# Mutating a minibinder against the quinol monooxygenase YgiN

Target, quinol monooxygenase YgiN from Roseobacteraceae: MIVQTVQFSCAPNQAEKVQLALSDVVNDAREYEPGTEDYRVLRCAQDDKVLFTTIECFSDEAAMALHNTSDAVVRFFDAAGSLLFAPPEVLVSHQVIRM

Starting minibinder, 83 residues: QKKREKKIKKLKKEIKKKIDELVEIYLELVESGTLPDSPENIEITKIYYEVLFVLGFGGNSEEELEEMLAVVEAAIEVLEKKQ

Co-folded model of the target and the binder:
């Protein structure tokens, strides 16, 4: 199992718009991406920003590549990209310990 | 202003064309199993997301777009050598 973690932030007054755009990505993955086994969106409020973290679990590298290049991801950046303070930070990991 | 805007639009169109080329090669390598679980695989995702971020951003300078195009072209060259 491959896990992609993505982090980005926006102004507090834009957080609901960013979250809504993220929900579109999650819904698209649920409907069309059987290789995307889990997708969690986390939100943390700080003084001057809201930080979003996604935890995305893929069956293999091909599933991750299909998600990352999907139309849903393009639509997210079209809708919310200008609201982010910087390009998202991306980390890819292999799951080595589970509960 | 109008001449600069036309050049920015042309650069964004060329970047979009090049990113489509990058994605095609990337998916072929992933499907064939040639692109291992390596830093290059992670780097391509970061480049792609940065390009999508930049293309959606309305305040780009010509210099920023020219640098992005060069980054995408270099990534294409790296992946082409793996084919």
């Amino acid at each position: 199992m491959i896990v992609q973690t993505v982090q980005f932030s926006c102004a507090p007054n834009q957080a609901e718009k960013v979250q809504l755009a993220l929900s579109d990505v999650v819904n698209d993955a649920r409907e069309y991406e059987p290789g995307t086994e889990d997708y969690r969106v986390l939100r943390c409020a700080q003084d001057d920003k809201v930080l979003f973290t996604t935890i995305e679990c893929f069956s293999d590298e091909a599933a991750m590549a299909l998600h990352n290049t999907s139309d849903a991801v393009v639509r997210f950046f079209d809708a919310a990209g200008s609201l982010l303070f910087a390009p998202p930070e991306v980390l890819v990991s292999h799951q080595v310990i589970r509960m | 202003q109008k001449k600069r805007e036309k050049k920015i639009k042309k650069l964004k169109k060329e970047i979009k064309k090049k990113i489509d080329e990058l994605v095609e090669i990337y998916l072929e390598l992933v499907e064939s199993g040639t692109l291992p679980d390596s830093p290059e695989n992670i780097e391509i995702t970061k480049i792609y997301y940065e390009v999508l971020f930049v293309l959606g951003f309305g305040g780009n300078s010509e210099e920023e777009l020219e640098e992005m195009l060069a980054v995408v072209e270099a990534a294409i060259e790296v992946l082409e050598k793996k084919q």

The site ran along a helical stretch of the target, through a loop and onto a strand. Binder helix 1 laid V23, Y26, L27 and V30 against a patch formed by target E61, A62, A65 and T69, and D37 in the following binder loop met target H94. Binder helix 2 covered a largely nonpolar surface that included target V73, V74, F77, L84, A86, P87, V90 and V92, along with the polar N68.

All structures and binding changes described here were computed by a model that assessed predicted interfaces; none was measured. Each round made one mutation in the incumbent, the best design up to that point.

## The two helices, facing target N68 and A65

Round 1 made Y49K in binder helix 2, which was predicted to diminish binding sharply. The tyrosine had hydrogen bonded to target N68 and rested against N68, V73, F77 and V90. Lysine kept the hydrogen bond and reached V90 but gave up the other packing, while binder F53 picked up target P88. Placing a charge in such nonpolar surroundings was probably costly. The starting design remained the incumbent.

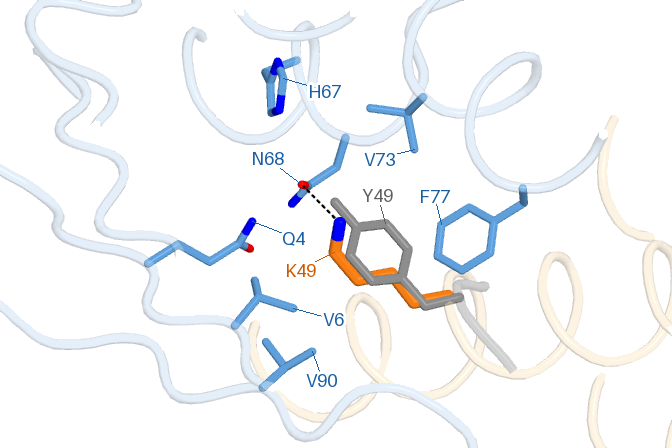
Y49K, with the old side chain in gray, the new one in orange, and target residues including N68, V73, F77 and V90 in blue. The close-ups each come from a single predicted structure, whose polar contacts are dashed; the text goes by what most predictions agree on, which may be fewer bonds.

In round 2, L27M in helix 1 left predicted binding about the same. Leucine had leaned on target A65, and methionine extended this to L66. Elsewhere, binder N41 gained target M64 and binder V30 lost target E61. One nonpolar side chain seemed to serve as well as the other, and leucine stayed.

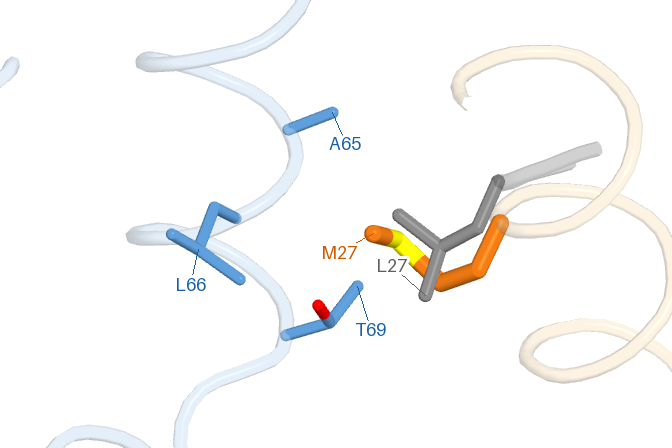
L27M beside target A65, L66 and T69.

Round 3 tried Y49F, and the mutation was predicted to boost binding. Removing the hydroxyl ended the hydrogen bond to target N68 and the contact with V73, but the ring still lay against N68, F77 and V90. A buried hydroxyl must shed its water, and the bond to N68 may not have repaid that cost. The Y49F design became the incumbent.

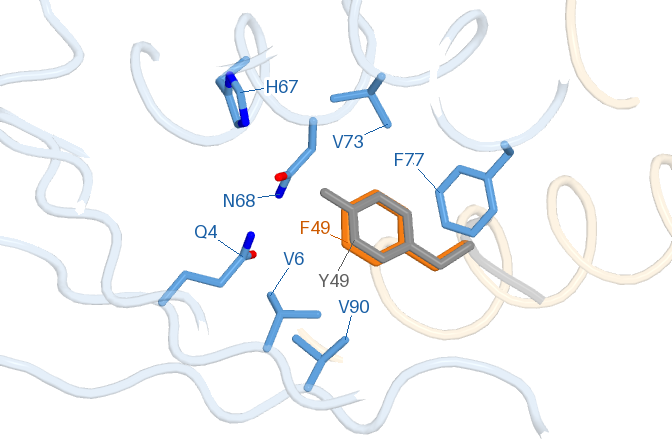
Y49F among target Q4, V6, H67, N68, V73, F77 and V90.

## Helix 2, facing target F77 to P87

F53K, in round 4, was predicted to diminish binding. The phenylalanine had nestled against target F77 and the loop residues L84, A86 and P87. Lysine reached all of these, added G81 and hydrogen bonded to the backbone of L84. Even so, a thin, flexible, charged chain was likely a poor substitute for a broad ring in this nonpolar corner, and the mutation was dropped.

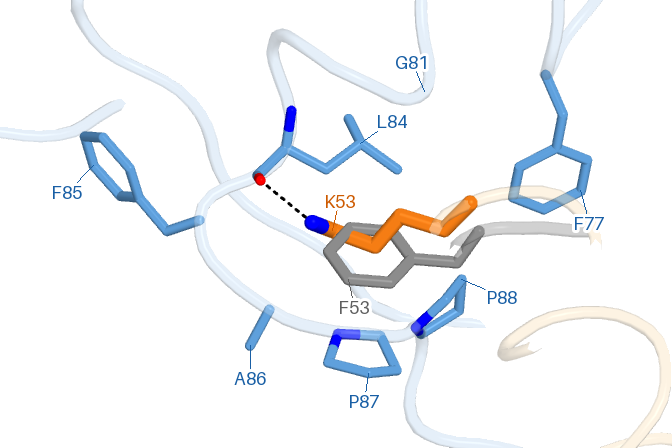
F53K with target F77, G81 and the loop from L84 to P88.

Round 5 introduced G56Q, with no appreciable change in predicted binding. Glycine had only grazed target S82, whereas glutamine lay against F77, D78 and G81 and formed a hydrogen bond with D78. The cost of ordering and desolvating a flexible polar side chain may have cancelled those gains. The incumbent kept its glycine.

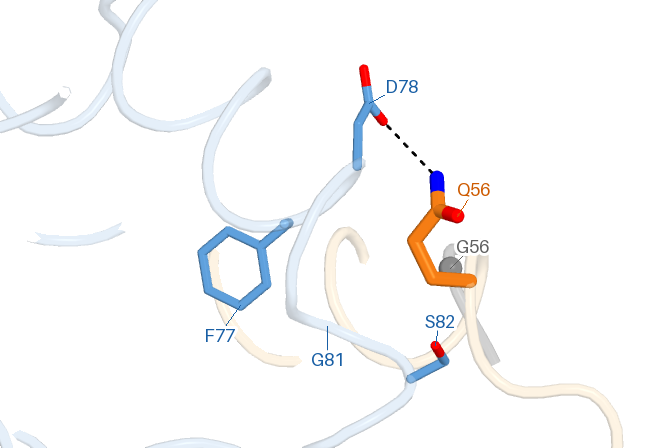
G56Q near target F77, D78, G81 and S82.

For round 6 the mutation was E50P, which was predicted to diminish binding greatly. Glutamate had rested on target P87. Proline hardly reached that residue, and binder K46 lost its contact with target V90. Proline lacks the amide hydrogen that would normally bond to the preceding helical turn, where K46 sat, so a distorted helix 2 was a plausible cause. E50 was retained.

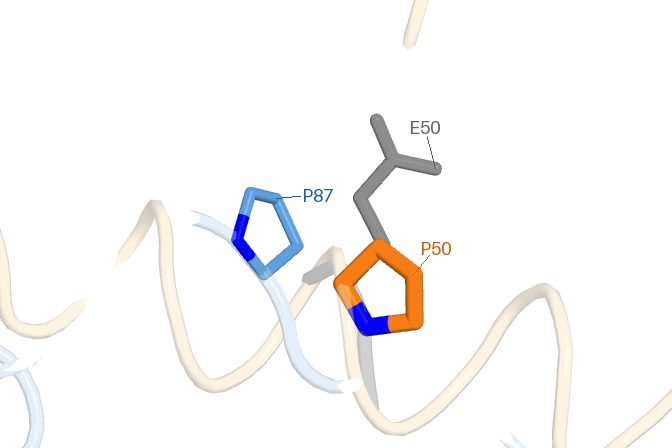
E50P opposite target P87.

## Helix 1 and the binder loop, near target E61

Round 7 put V30K into helix 1, and the model predicted strongly diminished binding. Valine had sat on the small side chains of target A62 and A65. Lysine left both to lie against E61 and form a salt bridge with it. Ion pairs near a protein surface compete with water, and this one apparently could not replace a close nonpolar fit over the alanines. The mutation was discarded.

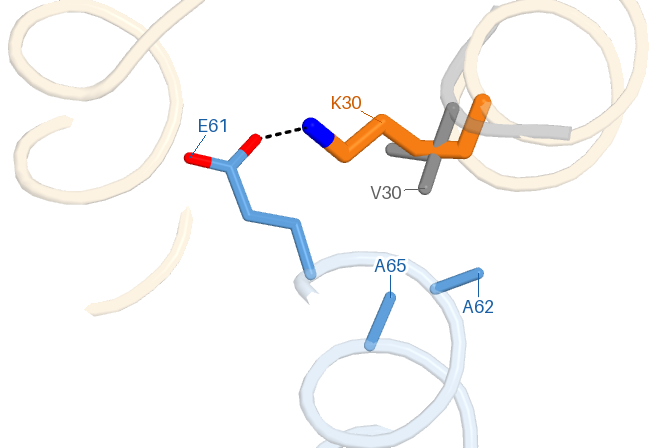
V30K alongside target E61, A62 and A65.

Predicted binding held roughly level in round 8, with D37F in the binder loop. In the incumbent, the aspartate only brushed target E61 and H94. Phenylalanine made fuller contact with both and also reached I2 and V92. The contacts did not explain why this extra packing brought no benefit, and the incumbent stood.

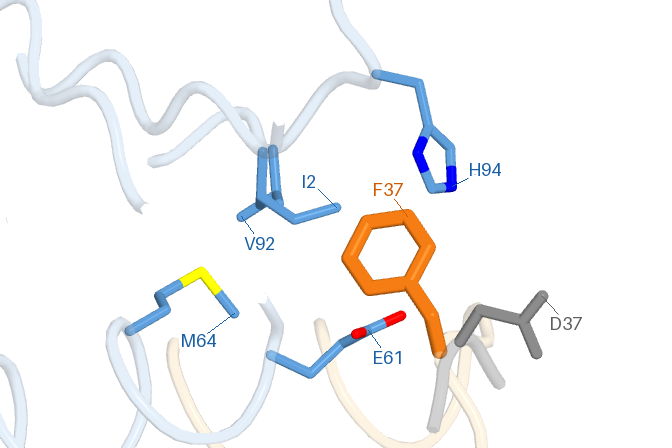
D37F with target I2, E61, M64, V92 and H94.

## The middle of helix 2

Round 9 tested I44V, which was essentially neutral for predicted binding. Neither isoleucine nor valine made a lasting contact with the target. Both are nonpolar and branched at the beta carbon, so the swap probably altered little within the binder either. It was not carried forward.

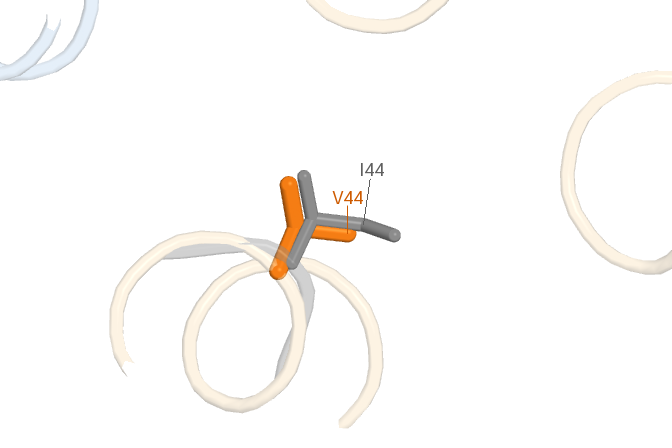
I44V on the binder, with no target residue near enough to be shown.

F49V followed in round 10 and left predicted binding close to the incumbent's. Valine kept target N68 and V90 but lost F77, and the binder settled into a different pose. In helix 1, V23 came off target T69, and binder Y26 and L27 traded target A65 for E61, with L27 also meeting A62. A smaller nonpolar residue thus seemed acceptable at position 49, although in a rearranged interface. F49 remained in place.

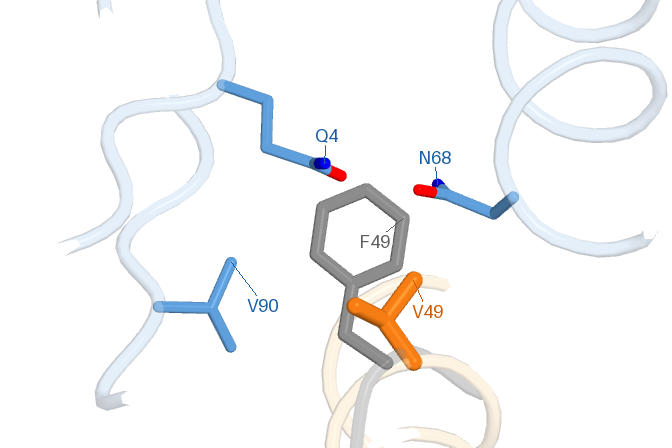
F49V with target Q4, N68 and V90, the old binder overlaid on the new pose.

## Around target E61, A65 and H94

The model predicted that V30F, in round 11, would diminish binding. Phenylalanine kept the valine's contacts with target A62 and A65 and added E61, so no lost contact accounted for the result. The ring may have been too bulky for a spot where binder and target helices approached closely. Taken with V30K, this suggested a preference for a compact side chain, and valine was kept.

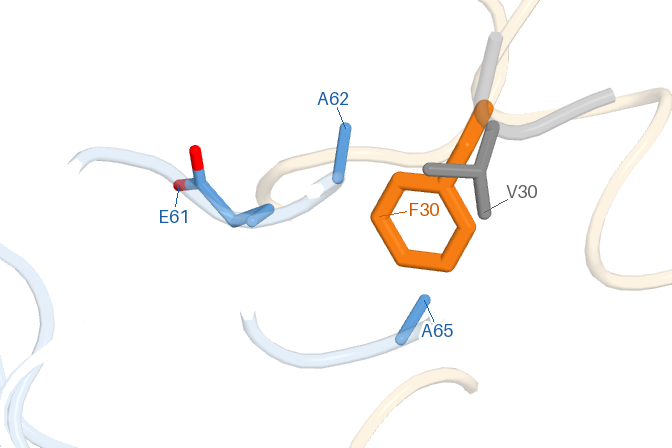
V30F against target E61, A62 and A65.

Round 12 made D37E, and predicted binding was practically unchanged. The longer side chain turned the aspartate's glancing contacts with target E61 and H94 into packing, but it also brought its negative charge close to that of E61. The two effects may have offset each other, or, given the similar result with phenylalanine, this loop position may have mattered little. D37 stayed.

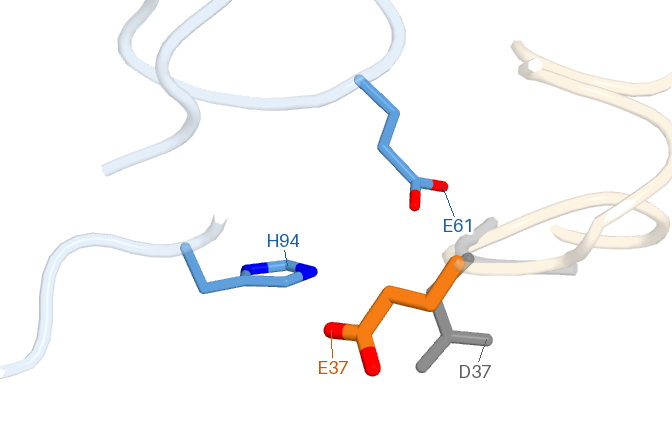
D37E next to target E61 and H94.

With L27N in round 13, binding was predicted to diminish. Leucine had covered target A65, while asparagine only skimmed A65 and T69. Since methionine had been tolerated here, the position appeared to need a nonpolar side chain long enough to cover the alanine's methyl group. The incumbent was left as it was.

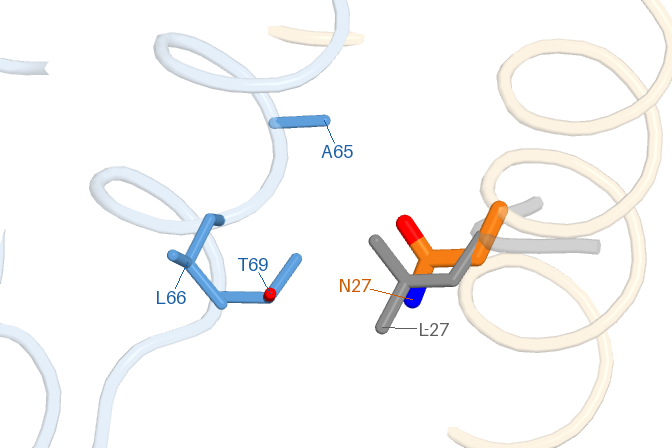
L27N facing target A65, L66 and T69.

## Along helix 2, between target N68 and the L84 loop

Round 14 brought F53L, a mutation predicted to diminish binding. Leucine held on to target F77 but no longer reached L84, A86 or P87. A new contact between binder L35 and target E61 did not appear to compensate. Nonpolar character alone seemed insufficient at position 53, and the mutation was set aside.

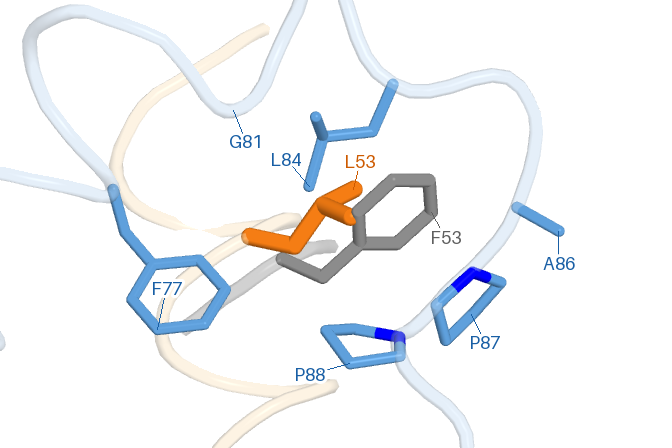
F53L among target F77, G81, L84, A86, P87 and P88.

In round 15, F53V was also predicted to diminish binding. Like leucine, valine touched target F77 and lost the loop residues. Lysine had offered reach with a charge, and leucine and valine offered nonpolar surface without the reach. Phenylalanine probably did better because it was both long and nonpolar, and it stayed in the incumbent.

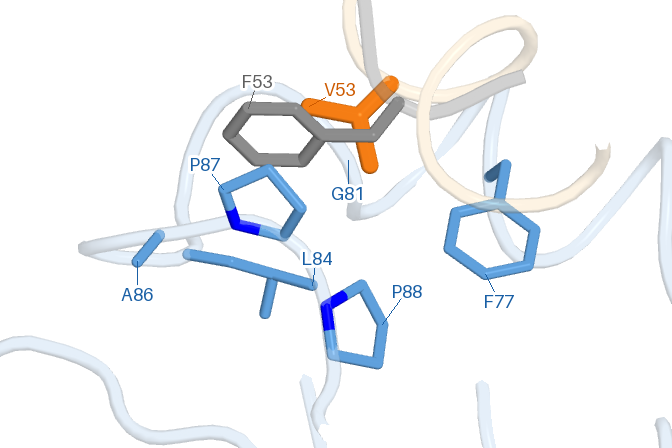
F53V shown with target F77, G81, L84, A86, P87 and P88.

Round 16 examined T45N, and the prediction was for diminished binding. Threonine had made only faint contact with target Q4 and N68. Asparagine formed a hydrogen bond to N68, and binder F49 gained target Q4, but binder V30 slipped off target A65. The new bond may have been worth less than the helix 1 packing that was lost. T45 was kept.

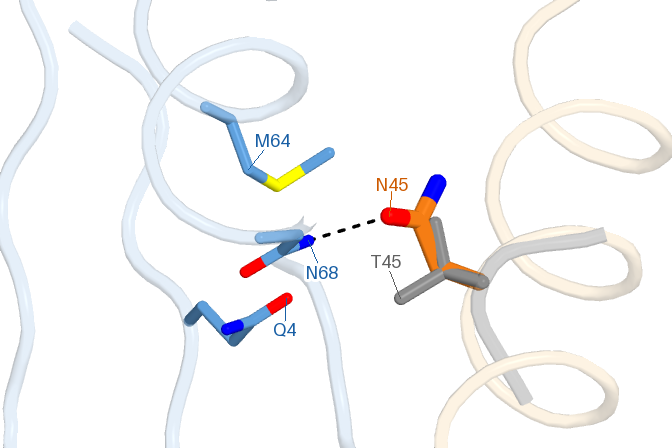
T45N near target Q4, M64 and N68.

F57K, the mutation in round 17, was predicted to boost binding. The phenylalanine had made no persistent contact with the target, and lysine only brushed G81 and S82, so direct contacts did not explain the gain. Lysine may have suited a position at the edge of the interface better, since it favors helices and is readily solvated. This design became the incumbent.

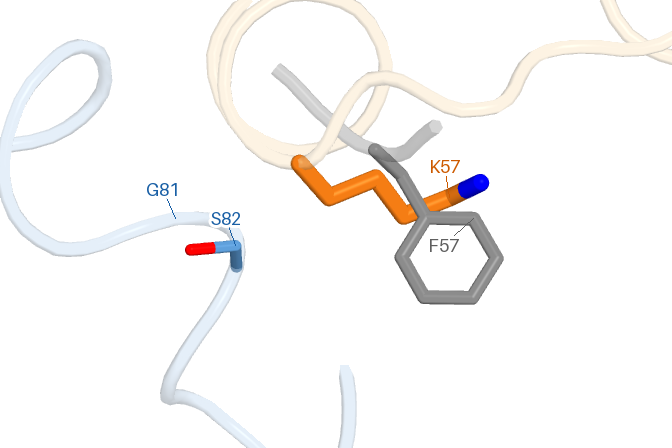
F57K beside target G81 and S82.

## The whole interface

The best design overall carried Y49F and F57K. Together these mutations were predicted to boost binding greatly over the starting design, and the interface was modelled with confidence.

Final sequence: QKKREKKIKKLKKEIKKKIDELVEIYLELVESGTLPDSPENIEITKIYFEVLFVLGKGGNSEEELEEMLAVVEAAIEVLEKKQ

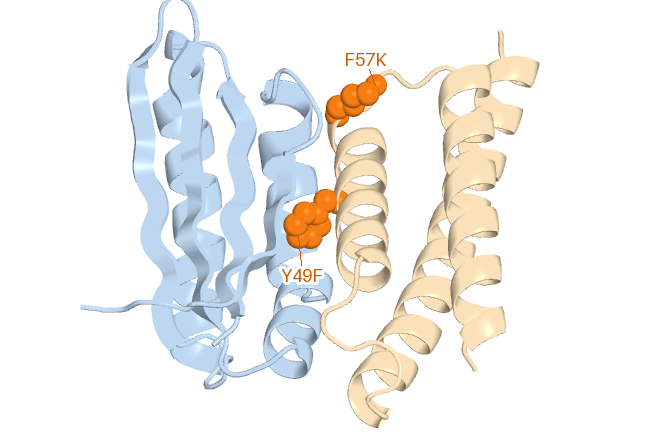
The final complex, with the target in pale blue, the binder in pale orange, and the side chains from Y49F and F57K as orange spheres.

The predictions favored a nonpolar core on binder helix 2, built around target F77. Position 53 did best as phenylalanine, spanning F77 and the target loop at L84, A86 and P87. Position 49 favored a side chain with no polar group: phenylalanine lay on target N68, F77 and V90, and valine did about as well in a shifted pose. In the final model, binder L52 added packing on target V74 and F77, and binder I42, K46 and E50 met target V92, V90 and P87, respectively.

On helix 1, the predictions favored nonpolar residues sized to the target's alanines, with a compact valine at 30 and leucine or methionine at 27. Binder positions 37, 44 and 56 tolerated the replacements tried, and at the peripheral position 57 lysine was preferred to phenylalanine.

The changes to avoid, by these predictions, were lysine at 30, 49 or 53, a bulky ring at 30, a shorter side chain at 53, asparagine at 27 or 45, and proline within helix 2 at 50. No added hydrogen bond or salt bridge came with a predicted boost, so the models favored giving this target a well-fitted nonpolar face and keeping charges at its rim.